# Residue replacements in a minibinder for a Thalassotalea outer membrane protein

A methionine, set in a strand between an aspartate and a pair of serines, marked the site studied here. The target was an outer membrane beta-barrel domain-containing protein from Thalassotalea, possibly one domain of it.

Target sequence: MVNLKSSLGTLLAILALSGGVNAEENSQQNSQDIIEPALSRQTVDVDMSSNDFEVGIFGGGLNVDGDTRYVDSTTNAVVGARIGYHFTENLFIEASYSVTNHDRELTLYNAVLGYNFLQDTYVTNNYDMKTSLFFVLGAGITDYDGLDDNETGVFGAGYRIMFNDSFSMRFDVRGYVHEQYGAEDEYSFNTDMTLGFAYFF

Starting 73-residue minibinder: GYHYADFVSKDGRKYRIRYSKDELLEEYSQNIKEYDATLINEDGEEGPIRAIIDYRDKKAEIIYDDRKWPNIQ

Structure prediction before any mutation:
Amino acid sequence: MVNLKSSLGTLLAILALSGGVNAEENSQQNSQDIIEPALSRQTVDVDMSSNDFEVGIFGGGLNVDGDTRYVDSTTNAVVGARIGYHFTENLFIEASYSVTNHDRELTLYNAVLGYNFLQDTYVTNNYDMKTSLFFVLGAGITDYDGLDDNETGVFGAGYRIMFNDSFSMRFDVRGYVHEQYGAEDEYSFNTDMTLGFAYFF
Amino acid sequence: GYHYADFVSKDGRKYRIRYSKDELLEEYSQNIKEYDATLINEDGEEGPIRAIIDYRDKKAEIIYDDRKWPNIQ
């Protein structure tokens, strides 16, 4: 049997001795005054959850790097949706789907591994806003209507703002690389820039 | 992402303990971990606490400033 209450009580005593949250509140007095943290302790029953899943929508512009024969160079609006799961504060996986208003309809399907870094917190009156940069790397399919599906490499970087526990905004720049149709060892590089919103649950 | 441990005080007020893995201060066992956490009440007021979460028994021991949170029981 785990002796939880004994262990918990011991841990809290150590924490109090190690300089509790309020030790600095009383440091305005000389060193002879007792620093008395105004700490209370209470054990409560809790209902636990987490919000590691995300779902989101995005839109922006996609530049299509055409070829000499089948695909025209264009820049068009793009819209899409994504879902993701954050394994840690740094590591996440994401699947996305997007479409354009190209003359030849273009659809993008992607799965990427992502890495969050340079995480920061900006404190406002009653809440914290968290920001981060991230990289993504993965693969997908670029589907030009009327042409065979084209296996695509995906890479990118972005910036994420968490406005609260659940709601975020992000800005992404992504590159998409695939072989040109009918041209051995020639590649097209498509690029998009998107703004998106996500809900974490 | 965030992790949540929600409770109701004896007088019926709802509170939320919010924390993340990068706020871990100490791991006392597989099931007992301490975090720098945020306590949030029904009105959306937030403040820092220390929370020792027992994942097996689903309990939290909170260490908090009485002046900020006088109504927790």

All structures and outcomes were computed rather than measured, and real binding may differ. At the start, the binder's first and sixth strands paired with the target backbone between Ser40 and Asn51. In each round, a script made replacements in the best design so far, the incumbent.

## Round 1: tyrosine 55 to leucine, glutamate 61 to arginine, isoleucine 63 to leucine

The binder's loop residue Tyr55 rested on target Met48. In its sixth strand, Ile63 lay against target Leu39 and Arg41, which Glu61 also grazed. The binder bearing these replacements was predicted to underperform the incumbent. No reliable pose emerged, though charge repulsion between Arg61 and target Arg41 may have contributed.

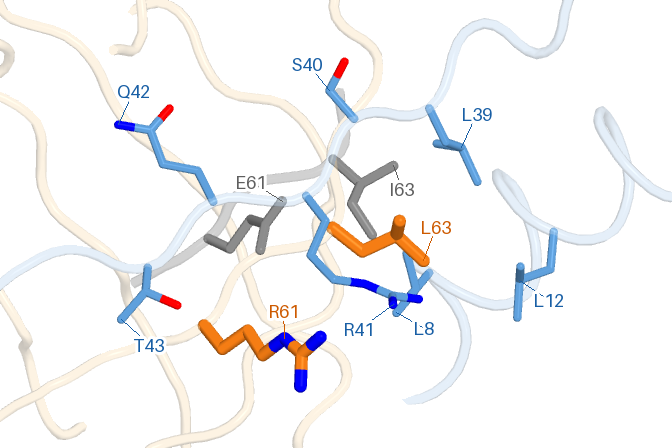
Isoleucine 63 to leucine and glutamate 61 to arginine near target Leu39 and Arg41, with old side chains gray, new ones orange and target residues blue. The close-ups each come from a single predicted structure, whose polar contacts are dashed; the description keeps to bonds found in a majority of the models.

## Round 2: tyrosine 2 to glutamate, histidine 3 to aspartate

Binder Tyr2 hydrogen-bonded to target Asn51 and Lys130 and lay against Asp165, while His3 rested on target Ser50. Given these replacements, the binder was expected to bind about as well, and the incumbent stayed. In a shifted pose, Asp3 made only glancing contact, but Glu2 formed a salt bridge with target Lys130, and Arg16 with target Asp165. These pairings may have offset the lost packing.

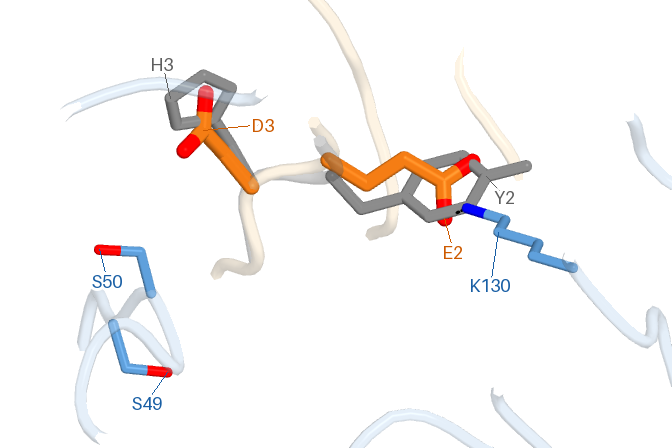
Tyrosine 2 to glutamate and histidine 3 to aspartate near target Ser49, Ser50 and Lys130, with the old binder overlaid on the new pose.

## Round 3: tyrosine 4 to phenylalanine, glutamate 23 to asparagine

Binder Tyr4, in the first strand, paired with the backbone of target Ser49, touched Asn51 and hydrogen-bonded to Asp165. Glu23, in a loop, had no stable contact. In this variant, predicted recognition of the target was better, and it became the incumbent. The pose shifted, Phe4 extended its packing to target Ser49 and Ser50, and Asn23 hydrogen-bonded to target Thr121. Either the reseated ring or the neutral amide could have helped.

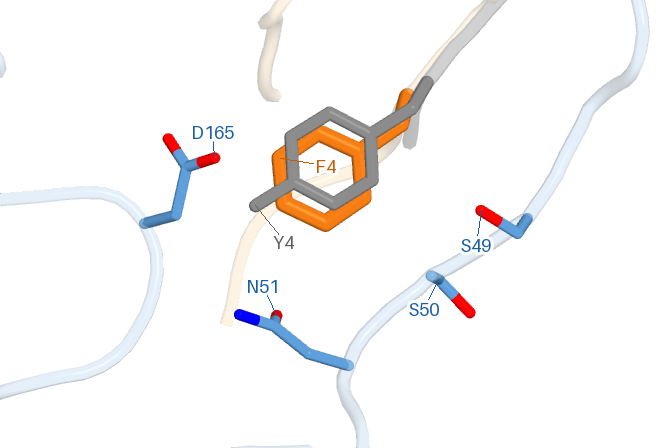
Tyrosine 4 to phenylalanine beside target Ser49, Ser50, Asn51 and Asp165.

## Round 4: arginine 18 to lysine, lysine 68 to arginine

From the binder's second strand, Arg18 bridged target Asp128 and Asp165, while the loop residue Lys68 hydrogen-bonded to the backbone of target Asn125. With these replacements, modelled binding was looser, and they were dropped. Lys18 only brushed Asp165, Arg68 found no partner, and binder Arg16 lost its salt bridge. Arginine's broad guanidinium group may span neighbouring carboxylates better than lysine's amine.

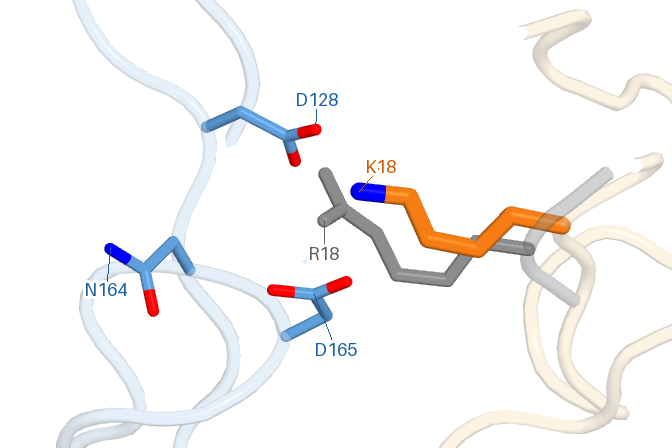
Arginine 18 to lysine near target Asp128, Asn164 and Asp165.

## Round 5: serine 9 to valine, aspartate 22 to histidine, aspartate 66 to threonine, lysine 68 to isoleucine

Binder Asp22 touched target Gln119 and Thr121 but sat near the like-charged Glu89. Asp66 hydrogen-bonded to target Ala38 and Ser40, Lys68 reached target Asn125, and Ser9 had no lasting contact. This binder was predicted to outperform the incumbent and succeeded it. His22 stayed on Gln119, Thr66 added a bond to the Ala38 backbone, and Val9 and Ile68 had no steady partners. Relief of the repulsion with Glu89 was a plausible contributor.

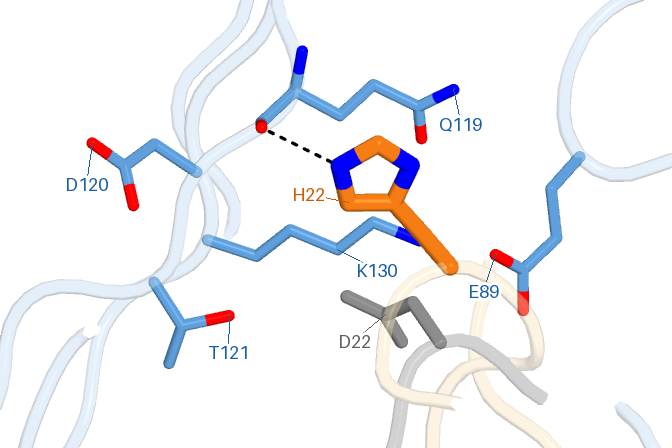
Aspartate 22 to histidine among target Glu89, Gln119, Thr121 and Lys130.

## Round 6: valine 8 to threonine, glutamine 30 to aspartate, isoleucine 32 to threonine

None of these binder residues, two in strands and Gln30 in a loop, consistently touched the target. The altered binder was expected to bind much as before, and the incumbent remained. The new side chains also lacked contacts, which probably explained the tolerance.

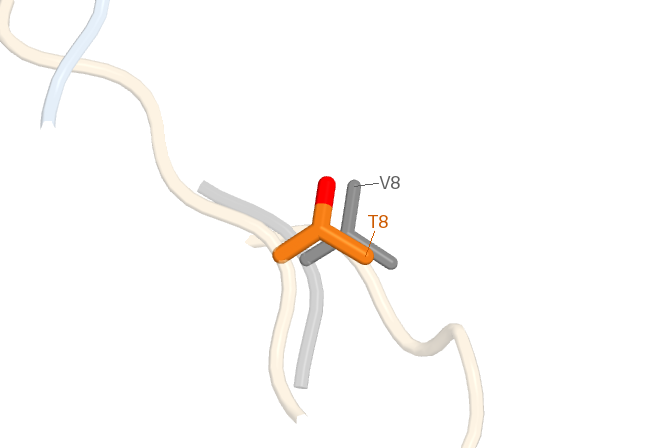
Valine 8 to threonine, with no target residue near enough to draw.

## Round 7: glycine 1 to histidine, aspartate 6 to asparagine, arginine 50 to tyrosine

The backbone of binder Gly1 bonded to target Lys130, and that of Asp6 paired with target Asp47. Arg50 had no regular partner. Predicted recognition was far poorer in this variant, which was discarded. Asn6 gained hydrogen bonds and Tyr50 grazed target Leu12, but His1 lost the Lys130 bond, and Tyr2 loosened its hold on target Asn51 and Met162. A bulky first residue may have unsettled the terminus.

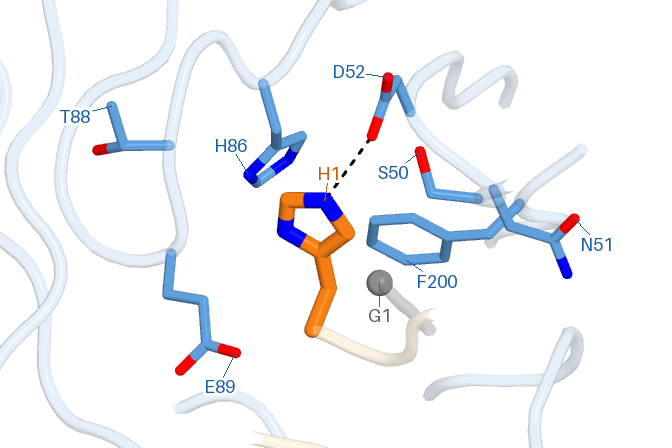
Glycine 1 to histidine near target Asn51, His86 and Glu89.

## Round 8: glutamate 61 to threonine, isoleucine 62 to serine

In the binder's sixth strand, Glu61 now formed a salt bridge with target Arg41, and Ile62 paired with and lay against target Gln42. With these replacements, modelled binding was much looser, and the incumbent stood. No dependable pose was found. Removing both the charge and a branched, strand-favouring side chain may have weakened the pairing.

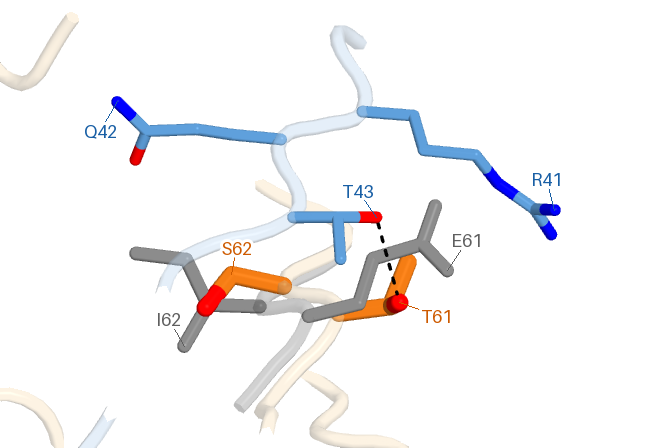
Isoleucine 62 to serine and glutamate 61 to threonine opposite target Arg41, Gln42 and Thr43.

## Round 9: phenylalanine 4 to tyrosine, aspartate 6 to threonine, isoleucine 68 to leucine

Binder Phe4 covered target Ser49 to Asn51 and Asp165, Asp6 paired with target Asp47, and Ile68 lay free. This binder was predicted to underperform the incumbent by a wide margin and was set aside. Thr6 kept its pairing and Leu68 stayed free. Tyr4 regained its bond to Asp165, but the pose shifted and binder Tyr2 lost its bonds to target Asn51. As in round 3, the hydroxyl seemed unhelpful, although neither round isolated it.

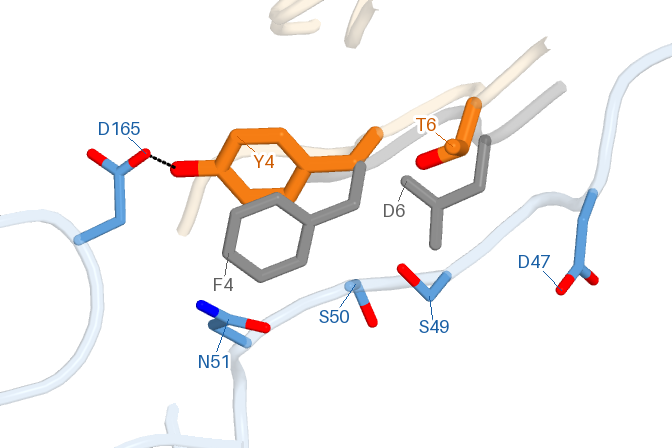
Phenylalanine 4 to tyrosine and aspartate 6 to threonine near target Asp47, Ser49 and Asp165.

## Round 10: histidine 22 to aspartate, threonine 66 to aspartate

Binder His22 rested on target Gln119, and Thr66 bonded to the target Ala38 backbone. Given these reversions, the binder was expected to bind far worse, so neither was kept. Asp66 regained target Ser40, but Asp22 again approached target Glu89, and binder Ser20 and Asn23 lost hydrogen bonds. His22 and Thr66 therefore mattered as a pair, perhaps chiefly by avoiding that repulsion.

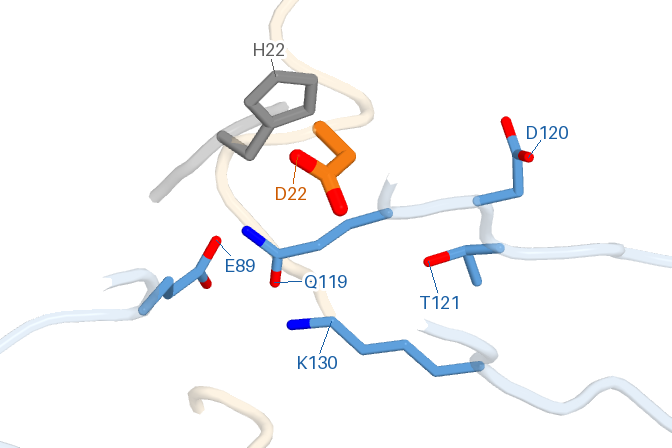
Histidine 22 to aspartate near target Glu89, Gln119 and Thr121.

## Round 11: isoleucine 32 to threonine, aspartate 36 to leucine, arginine 67 to glutamate

Ile32 and Asp36, in the binder's fourth strand, had no steady contacts, and the loop residue Arg67 merely skimmed target Ala38. In this variant, predicted recognition was better, making it the incumbent. None of the new residues engaged the target, so the contacts left the gain unexplained.

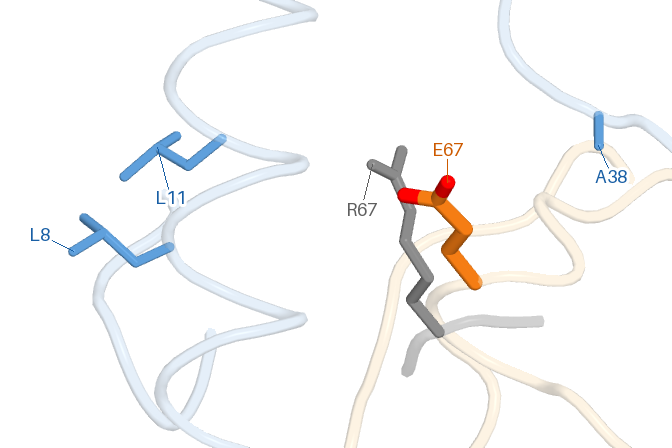
Arginine 67 to glutamate near target Leu8, Leu11 and Ala38.

## Round 12: alanine 5 to methionine, aspartate 6 to threonine, alanine 60 to isoleucine, aspartate 65 to lysine

Binder Ala5 sat against target Val46, Asp6 and Ala60 paired with target Asp47 and Val44, and Asp65 grazed target Ala38 and Leu39. With these replacements, modelled binding was far looser, and they were rejected. The binder could not be placed with confidence. Larger side chains in place of the alanines may have crowded the paired strands.

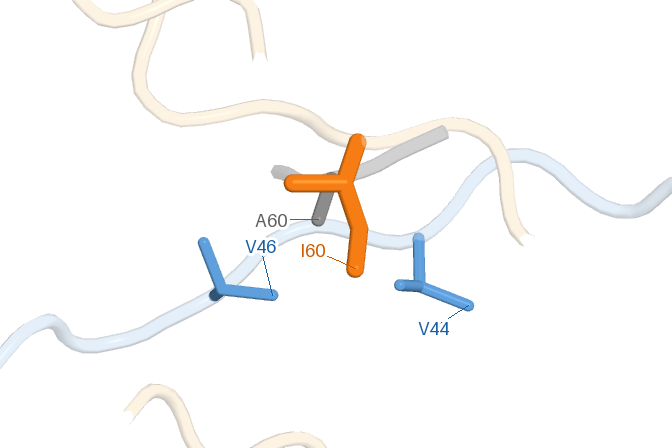
Alanine 60 to isoleucine beside target Val44 and Val46.

## Round 13: asparagine 23 to serine, threonine 38 to asparagine, lysine 58 to valine

Binder Asn23 and Thr38 hydrogen-bonded to target Thr121 and Asp128, respectively. Lys58, in the sixth strand, paired with target Val46 and lay against Met48. This binder was predicted to fall far below the incumbent, which was retained. The pose was uncertain, but the shorter serine and valine may have been unable to reach their partners.

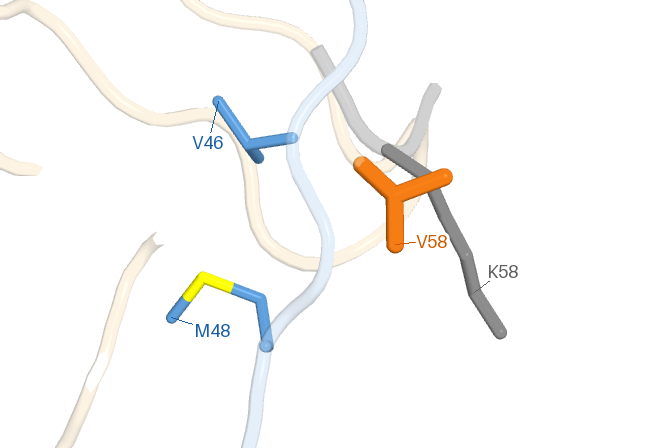
Lysine 58 to valine near target Val46 and Met48.

## Round 14: tyrosine 2 to phenylalanine, histidine 22 to tyrosine, glutamate 61 to histidine

Binder Tyr2 bonded to target Asn51 and nestled among Lys130, Met162, Asn164 and Asp165. His22 touched target Gln119, Lys130 and Thr121, and Glu61 paired with target Arg41. So altered, the binder was expected to bind much worse and was not kept. Phe2 made only light contact, Tyr22 retained just Gln119, and His61 traded the salt bridge for target Thr43. Any of these losses could have been responsible, though glutamate had been tolerated at position 2.

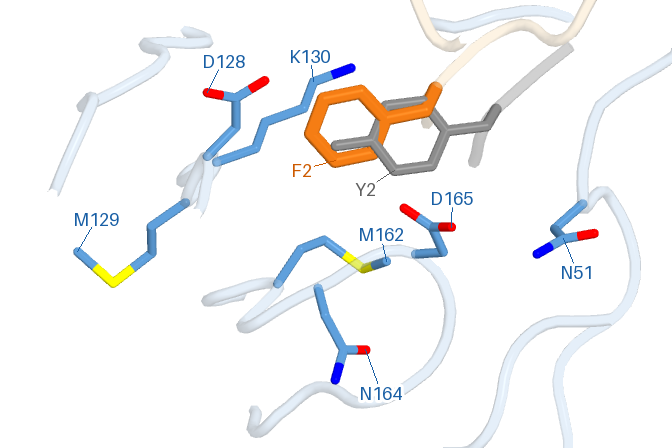
Tyrosine 2 to phenylalanine among target Asn51, Lys130, Met162 and Asp165.

## Round 15: proline 48 to asparagine, lysine 58 to arginine, aspartate 65 to glutamate, isoleucine 72 to arginine

Binder Lys58 engaged target Val46 and Met48, Asp65 and Ile72 brushed target Leu39 and Gln42, respectively, and Pro48 had no stable contact. Predicted recognition was far poorer in this variant, and the incumbent held. Arg58 preserved its contacts and the other positions remained peripheral, yet the pose shifted, costing binder Gly1 and His22 their hydrogen bonds. The local contacts did not explain the shift.

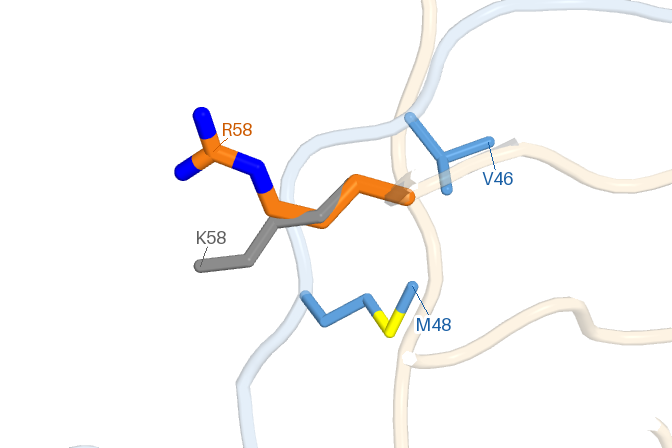
Lysine 58 to arginine near target Val46 and Met48, with the old binder overlaid on the new pose.

## Round 16: arginine 16 to asparagine, arginine 18 to isoleucine, aspartate 54 to glutamine, isoleucine 72 to phenylalanine

Binder Arg16 and Arg18 formed salt bridges with target Asp165, and Arg18 also with Asp128. Asp54 had no steady partner, and Ile72 skimmed target Gln42. With these replacements, modelled binding was much looser, and they were abandoned. Asn16 and Ile18 lost contact, Gln54 and Phe72 only grazed the target, and the strand pairing shifted. Losing the charges that complemented the aspartates was the likeliest cause.

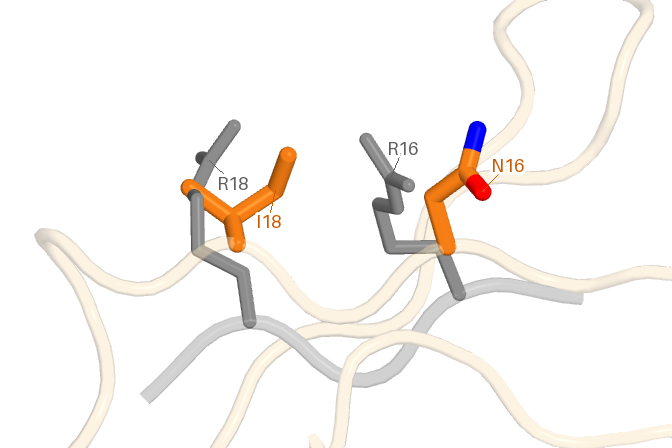
Arginine 18 to isoleucine and arginine 16 to asparagine, with the old binder overlaid on the new pose and no target residue near enough to draw.

## What the predictions favoured

The best design came from round 11 and also carried the replacements of rounds 3 and 5. It was predicted to bind far better than the starting design, with a confidently modelled interface.

Final sequence: GYHFADFVVKDGRKYRIRYSKHNLLEEYSQNTKEYLATLINEDGEEGPIRAIIDYRDKKAEIIYDTEIWPNIQ

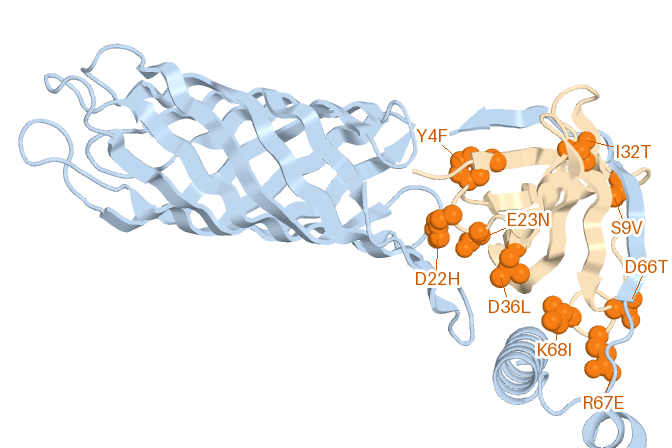
The final complex, with the target pale blue, the binder pale orange and side chains that differ from the start as orange spheres.

Because replacements always came in groups, the preferences at single positions remained inferences. The predictions favoured backbone pairing along target Ala38 to Asn51, supplied by binder positions 2, 4 and 6 and the even positions from 58 to 66. Along that seam they favoured small residues at 1, 5 and 60, phenylalanine at 4, threonine at 66, and hydrophobic packing from Phe7, Tyr55, Ile62 and Ile63.

Beside the seam, the models preferred arginines at binder positions 16 and 18 for target Asp165 and Asp128, and glutamate at 61 for target Arg41. Histidine at 22 and asparagine at 23 suited the target surface around Gln119 and Thr121. The changes to avoid, on these predictions, were an acid facing target Glu89, added bulk at the small positions, and loss of those salt bridges, even through a replacement as mild as arginine to lysine.